An arginine on a helix of the target, a putative mismatch repair protein, is the most distinctive residue of this binding site: three side chains of the starting minibinder meet it, through a hydrogen bond, a salt bridge and nonpolar packing. Beside that helix, a target strand pairs with a strand of the 74-residue binder.

Target sequence: MEGYYEIKDKHPDYLLIFRKADFCEMYANDAAIASKVLNIDIRKQTHGHGQTLLMIRFPCNELDNHLTKLIRSGIRVALCE

Starting binder: MNSGKIMIIDLEKILKFAERVGAKVKKFALKNGVSDEKAEEIAQNAIDLVIKTILKTTRAGVRVESVKDEDFLQ

A model of the two together, with the target as the first chain:
């Protein structure tokens, strides 16, 4: 999740999707919004100093379908690779 | 690979274009005697297909009006 808050600060109106090899990840409030729109189970993940962060993860081969749903819902998206 | 690239998806332009295609598809279907319910279904499927195709094409490096196309390949 490094760099997430830096990118989010520059693009506050966009849901951020991060490509991590064969999986895509979303964090924090972006994950909460996307979890509801896409019907994907949200996780809590603990990071290095005990901080807990909401996360969703999905295979990148589902990305186009998920993006289409987000766009049809009127949600602005940025893809971070 | 370049793992620091950010691709901005401009949903307004994509949606406007896809919805225009859907409206033309619906009009064509109605002119050919398709029921209103069926014409709407066909139009909605066309909108989804257009959006999905643009997204796939954008990630393959083909230009979309609202995104910098050459930077996506590099």
């Amino acid at each position: 999740m490094e760099g997430y808050y830096e990118i989010k600060d520059k693009h506050p109106d966009y849901l951020l999707i991060f490509r991590k090899a064969d999986f895509c990840e979303m964090y924090a409030n972006d994950a909460a919004i996307a979890s509801k729109v896409l019907n994907i189970d949200i996780r809590k993940q603990t990071h290095g100093h005990g901080q807990t962060l909401l996360m969703i993860r999905f295979p990148c081969n589902e990305l186009d379908n998920h993006l289409t749903k987000l766009i049809r819902s009127g949600i602005r998206v940025a893809l971070c690779e | 690979m370049n793992s620091g690239k950010i691709m901005i998806i401009d949903l307004e332009k994509i949606l406007k274009f896809a919805e225009r295609v859907g409206a033309k598809v619906k009009k064509f279907a109605l002119k050919n005697g398709v029921s209103d319910e069926k014409a709407e279904e066909i139009a909605q499927n066309a909108i989804d297909l257009v959006i999905k195709t643009i997204l796939k094409t954008t990630r393959a490096g083909v230009r979309v009006e609202s995104v910098k196309d050459e930077d996506f390949l590099q």

All structures and changes in binding described here are computed predictions, unconfirmed by measurement.

The arginine is target Arg72, and its partners are Gln44, Ile47 and Asp48 on the binder's second helix. The binder's first helix lies against target Ile71 and Arg76, while its strand and the adjoining loop form backbone hydrogen bonds with target Val77, Leu79 and Glu81. Each trial mutates the parent, meaning the best binder so far, and is judged against it.

## Trial 1: K52N+L55E

Problem: In predicted binding, is K52N+L55E an improvement or a regression over the parent?

Solution: A regression. On the parent's second helix, Lys52 hydrogen-bonds to target Asn65, and Leu55 rests against target Leu67 and Ile71. The variant cannot be placed reliably, so its contacts are unknown. A charged glutamate probably suits that nonpolar patch poorly, though the shorter asparagine may also contribute. Neither mutation is kept.

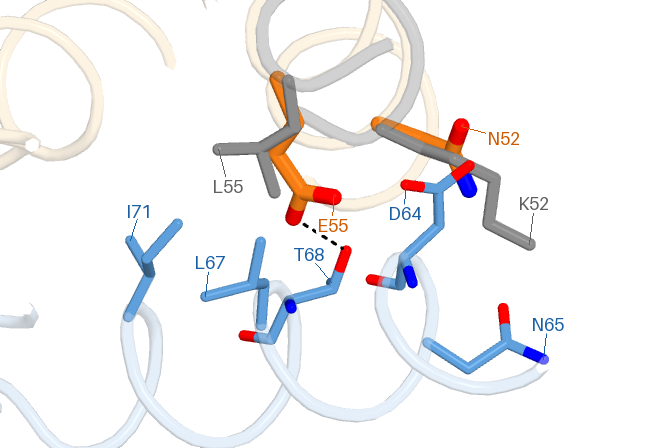
K52N+L55E near target Asn65, Leu67 and Ile71, with old side chains gray, new ones orange and target residues blue. These views use one predicted model apiece and draw its polar contacts as dashes; the text follows the consensus of the predictions, so the two can differ.

## Trial 2: D48H

Problem: Is D48H predicted to make this a better binder?

Solution: No, a worse one. Binder Asp48 forms a salt bridge with target Arg72, and with histidine there, no dependable bound structure emerges. Histidine gives up the negative charge and adds a ring that may fit badly beside the arginine. The parent stays.

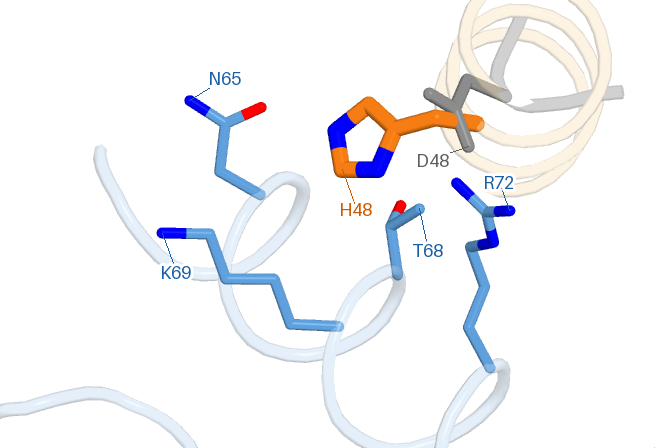
D48H with target Asn65, Thr68, Lys69 and Arg72.

## Trial 3: Q44R+R59F

Problem: Would you expect Q44R+R59F to help the binder engage the target?

Solution: No, it is expected to hinder engagement. In the parent's second helix, Gln44 hydrogen-bonds to target Arg72, while Arg59 touches target Leu63 and pairs with Asp64, despite the like charge of target Arg19 nearby. The variant's placement is uncertain. Repulsion from Arg72 or loss of the salt bridge could each be responsible, and both mutations are dropped.

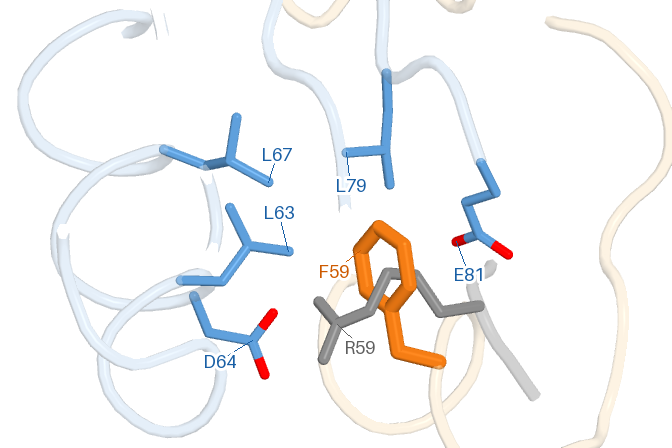
R59F, laid onto the parent's pose, with target Leu63, Asp64 and Leu79.

## Trial 4: Q44W

Problem: With Q44W, would the modelled binder hold the target more firmly?

Solution: No, less firmly. Tryptophan lacks the amide oxygen with which binder Gln44 can accept a hydrogen bond from target Arg72, and it is much bulkier. Either difference may matter, but there is no trustworthy structure to check. Gln44 stays.

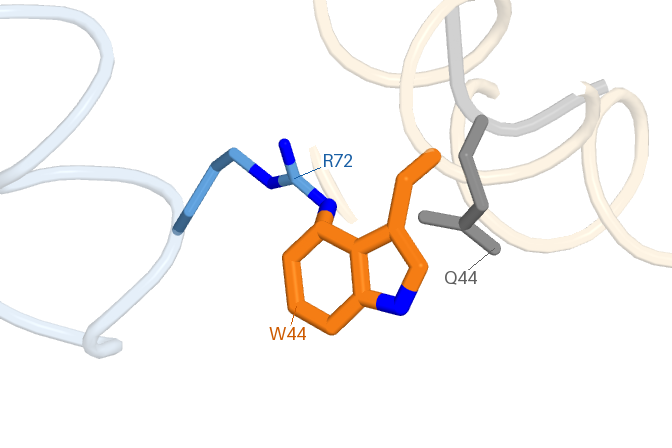
Q44W beside target Arg72.

## Trial 5: K5Y

Problem: Does K5Y leave predicted binding intact?

Solution: Yes, essentially untouched. On the binder's strand, Tyr5 makes the same backbone hydrogen bond to target Glu81 as Lys5, which probably explains why the side chain matters little. Elsewhere, binder Arg59 gains contact with target Leu79, and binder Ile51 loses contact with target Ile71. A tie leaves the parent in place.

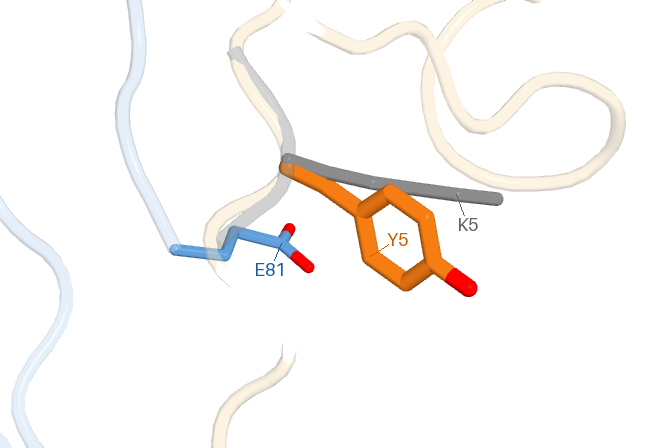
K5Y beside target Glu81.

## Trial 6: I8M+L15Y

Problem: In which direction does I8M+L15Y push predicted binding?

Solution: Downward. The parent's strand sets Ile8 against target Tyr14, and its first helix sets Leu15 against target Ile71. How the variant would sit is unclear. Methionine lacks the branching that favors a strand, and tyrosine may be too large for the leucine's space, but their effects cannot be separated here. Both are discarded.

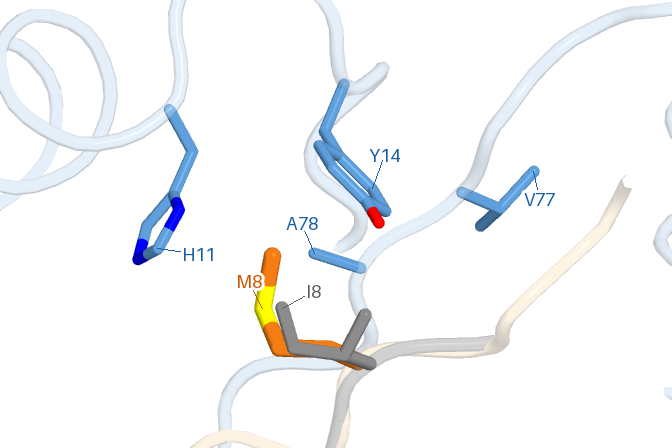
I8M with target His11, Tyr14, Val77 and Ala78.

## Trial 7: L55D

Problem: Is L55D an improvement or a regression in computed binding?

Solution: A regression. This time binder Leu55, which covers target Leu67 and Ile71, changes alone, and again no reliable complex results. An acid here would probably shed water without gaining a partner, and might be repelled by target Asp64. The same reasoning fits the glutamate of trial 1. Leu55 is retained.

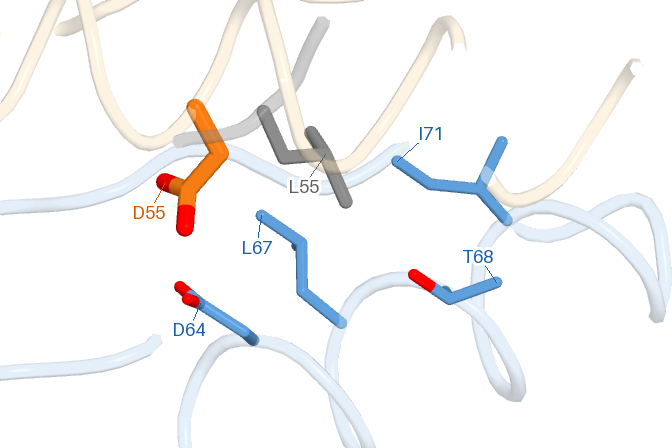
L55D with target Asp64, Leu67, Thr68 and Ile71.

## Trial 8: I6K+E12D

Problem: Does I6K+E12D make a better binder in the prediction?

Solution: No, a worse one. Ile6 on the binder's strand nestles against target Ile7 and Cys80, while Glu12 on its first helix forms a salt bridge with target Arg76. The new contacts cannot be read with confidence. Lysine brings charge to a nonpolar spot and aspartate shortens the acid's reach, but neither is tested alone. The parent is unchanged.

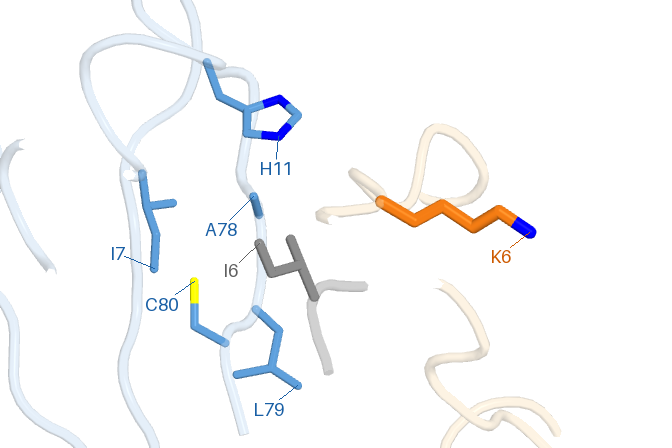
I6K, laid onto the parent's pose, with target Ile7, His11 and Cys80.

## Trial 9: S3K+G4I

Problem: Should S3K+G4I help the binder engage the target?

Solution: No, predicted engagement seems unaffected. Binder loop position 3 only grazes target Glu81, as either serine or lysine. At binder position 4, glycine's backbone hydrogen bond to Glu81 gives way to isoleucine packing against target Ile7 and Cys80. The salt bridge from binder Glu12 to target Arg76 also disappears. Gains and losses may cancel, and the pair is not adopted.

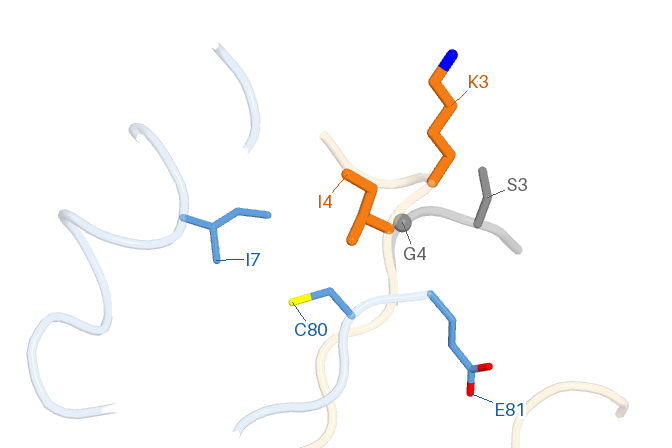
S3K+G4I with target Ile7, Cys80 and Glu81.

## Trial 10: L15F

Problem: Would a binder carrying L15F be expected to hold on more firmly?

Solution: No, less firmly. Binder Leu15 lies against target Ile71, whereas the phenylalanine variant finds no convincing placement. Since phenylalanine is also nonpolar, size or shape is the likelier problem, consistent with the tyrosine of trial 6. Leu15 remains.

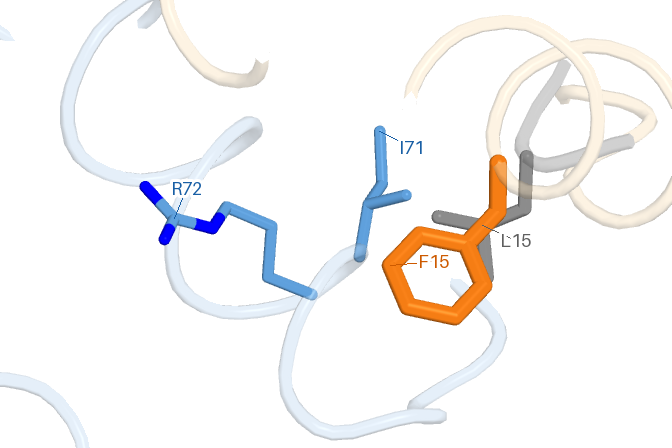
L15F with target Ile71 and Arg72.

## Trial 11: I9Y

Problem: Does modelled binding stay intact with I9Y?

Solution: Yes, it is about the same. In the loop after the binder's strand, Tyr9 keeps the backbone hydrogen bond to target Val77, with its side chain against target Leu67 where isoleucine's lay against Val77. Binder Glu12 again loses its salt bridge to target Arg76 at no net cost, suggesting that this bridge is dispensable. The starting design is still the parent.

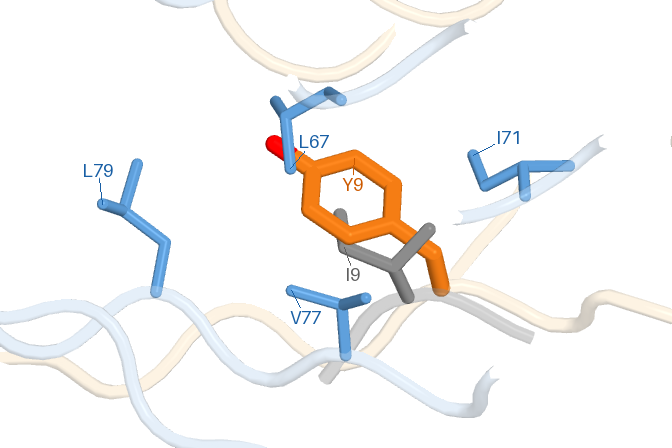
I9Y with target Leu67, Ile71, Val77 and Leu79.

## Trial 12: L11R

Problem: Which way does L11R move computed binding?

Solution: Upward. Leu11 on the binder's first helix touches target Ile71, Gly74 and Arg76. Arginine keeps those contacts, adds target Ile75 and hydrogen-bonds to the backbone of Ile71. Its long stem apparently stands in for leucine, while its tip satisfies a carbonyl near the end of the target helix, where such groups often lack partners. Binder Arg59 and Ile51 change contacts just as in the neutral trial 5, so the gain is probably local. This variant becomes the parent.

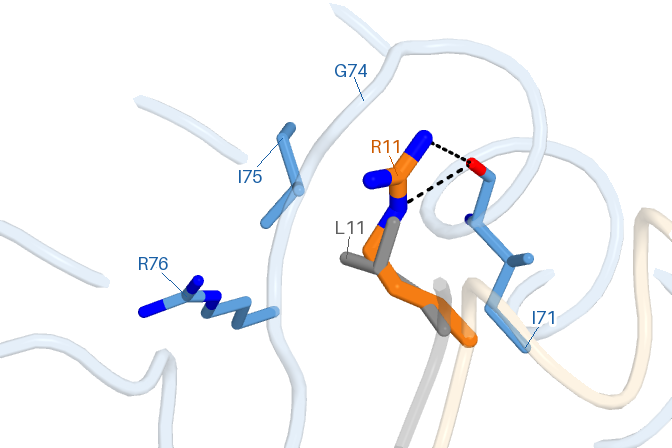
L11R with target Ile71, Gly74, Ile75 and Arg76.

## Trial 13: D10Q+S66D

Problem: For predicted binding, is D10Q+S66D an improvement or a regression?

Solution: An improvement. Both positions lie in binder loops, and neither touches the target consistently before or after. Binder Ile51 regains contact with target Ile71, while binder Ile9 and Leu55 lose theirs, and binder Met7 loses its packing against target Leu79. These shifts do not explain the gain. Both mutations are carried forward.

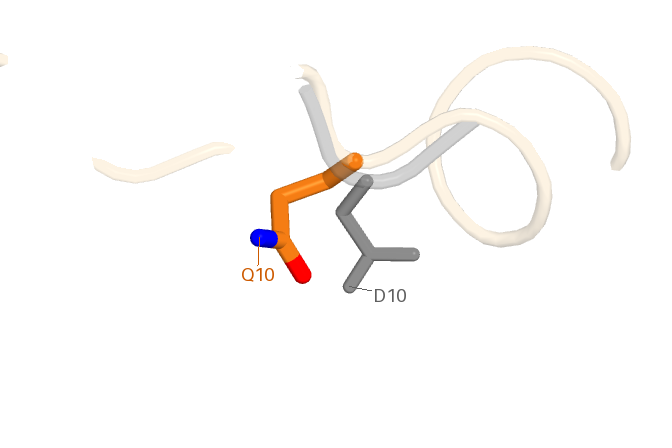
D10Q, with no target residue close enough to draw.

## Trial 14: F17V

Problem: Does F17V yield a better binder, as modelled?

Solution: Yes, it does. Position 17 on the binder's first helix makes no lasting target contact with either side chain, and the only interface change is that binder Leu15 parts from target Ile71. An effect on the binder's own packing is possible, but the contacts supply no reason. F17V joins the parent.

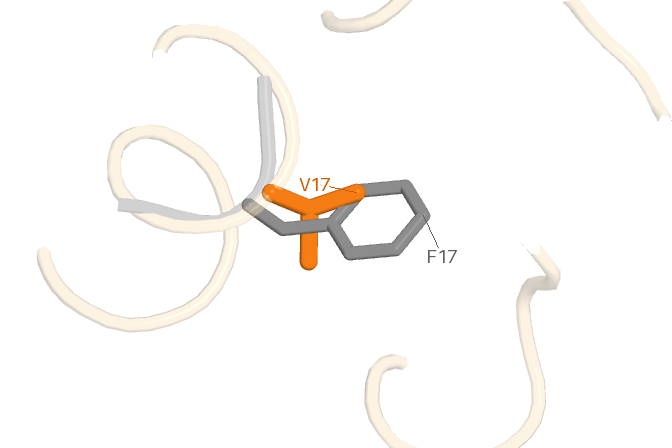
F17V, with no target residue near enough to show.

## Trial 15: I47N+D48V

Problem: Would you expect I47N+D48V to aid engagement?

Solution: No, computed engagement is about unchanged. The two binder positions swap roles around target Arg72: position 47 goes from packing to hydrogen bonding, and position 48 from a salt bridge to packing. Binder Leu15 regains target Ile71, and binder Leu55 loses contact with target Asp64. Compared with D48H, this suggests that the salt bridge can go if Arg72 finds other suitable partners, although the parents differ. The pair is not kept.

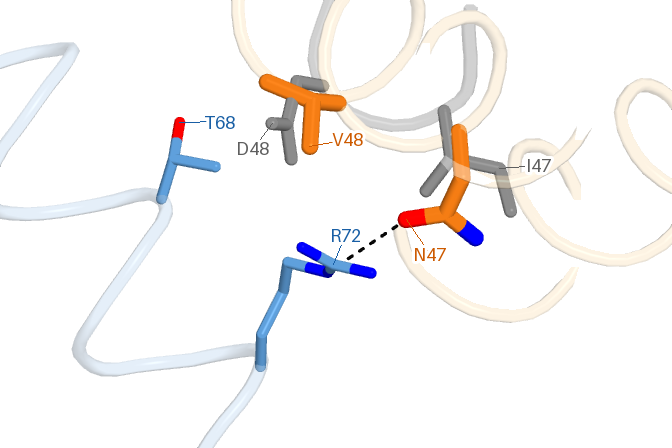
I47N+D48V with target Thr68 and Arg72.

## Trial 16: M1N+T57L

Problem: Given M1N+T57L, would the binder be predicted to grip more firmly?

Solution: Yes, more firmly. Position 1 is the binder's amino terminus, and position 57 lies in its second helix. Neither has a persistent target contact before or after, so the interface offers no explanation. Leucine generally favors helices more than threonine does, but neither mutation can be credited alone. Both enter the parent.

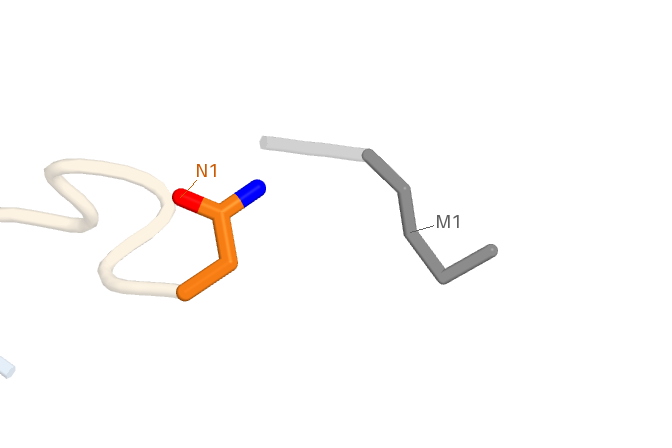
M1N, with the old binder laid onto the new pose and no target residue close enough to draw.

## Trial 17: M7K+R11Y

Problem: Does M7K+R11Y leave binding intact in the prediction?

Solution: No, it impairs predicted binding severely. The binder shifts on the target. Its Met7 had a backbone hydrogen bond and packing with target Leu79, whereas Lys7 makes both with Glu81. Its Tyr11 lies against target Leu67, Ile71 and Leu79, without arginine's hydrogen bond to Ile71.

Binder Ile9 now pairs with target Leu79 and leaves Leu67, binder Lys5 loses target Glu81, and binder Gln10 replaces Ile8 against target Tyr14. The strand thus appears to slip by two residues, and new contact between binder Lys52 and target Thr68 evidently does not compensate. Either mutation could drive the shift, and both are rejected.

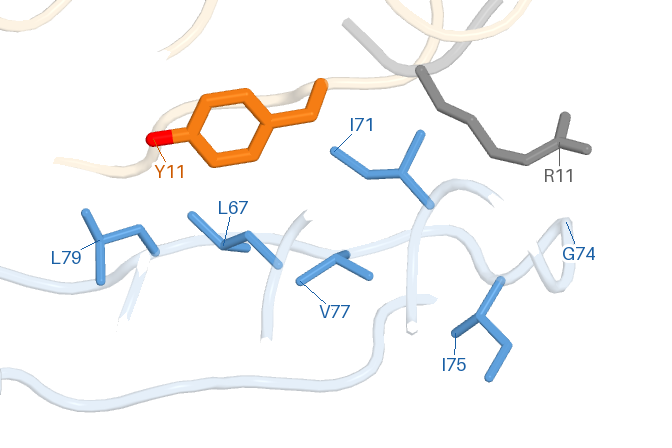
R11Y with target Leu67, Ile71, Gly74 and Leu79.

## The resulting design

The best design is that of trial 16, carrying M1N+D10Q+L11R+F17V+T57L+S66D, and it is predicted to bind far better than the start.

Final binder: NNSGKIMIIQREKILKVAERVGAKVKKFALKNGVSDEKAEEIAQNAIDLVIKTILKLTRAGVRVEDVKDEDFLQ

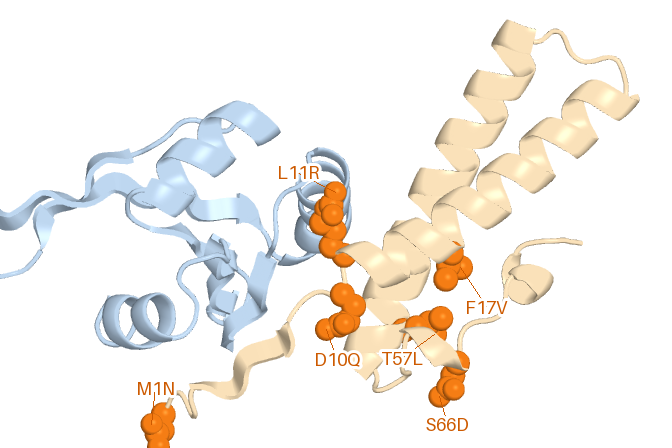
The final complex, with the target pale blue, the binder pale orange and side chains that differ from the start as orange spheres.

## What this target wants

The predictions favor a strand held in register, with binder positions 5, 7 and 9 making backbone hydrogen bonds to target Glu81, Leu79 and Val77. Positions 5 and 9 tolerate tyrosine, while the binder's nonpolar Ile6, Met7 and Ile8 cover target Ile7, Leu79 and Tyr14. At binder position 11 they favor arginine, which both packs and hydrogen-bonds at target Ile71.

On the binder's second helix, the favored arrangement sets nonpolar Ile51 and Leu55 against target Ile71 and Leu67, flanked by Lys52 and Arg59 reaching target Asn65 and Asp64. Target Arg72 is suited by a mix of polar bonding and packing from binder positions 44, 47 and 48. Mutations outside the interface also improve predicted binding, for reasons the contacts do not reveal.

The predictions argue against an acid at binder position 55, an aromatic ring at 15, tryptophan at 44 and histidine at 48. Lysine at 6 or 7 and tyrosine at 11 also warrant caution, although each is tested only alongside another mutation.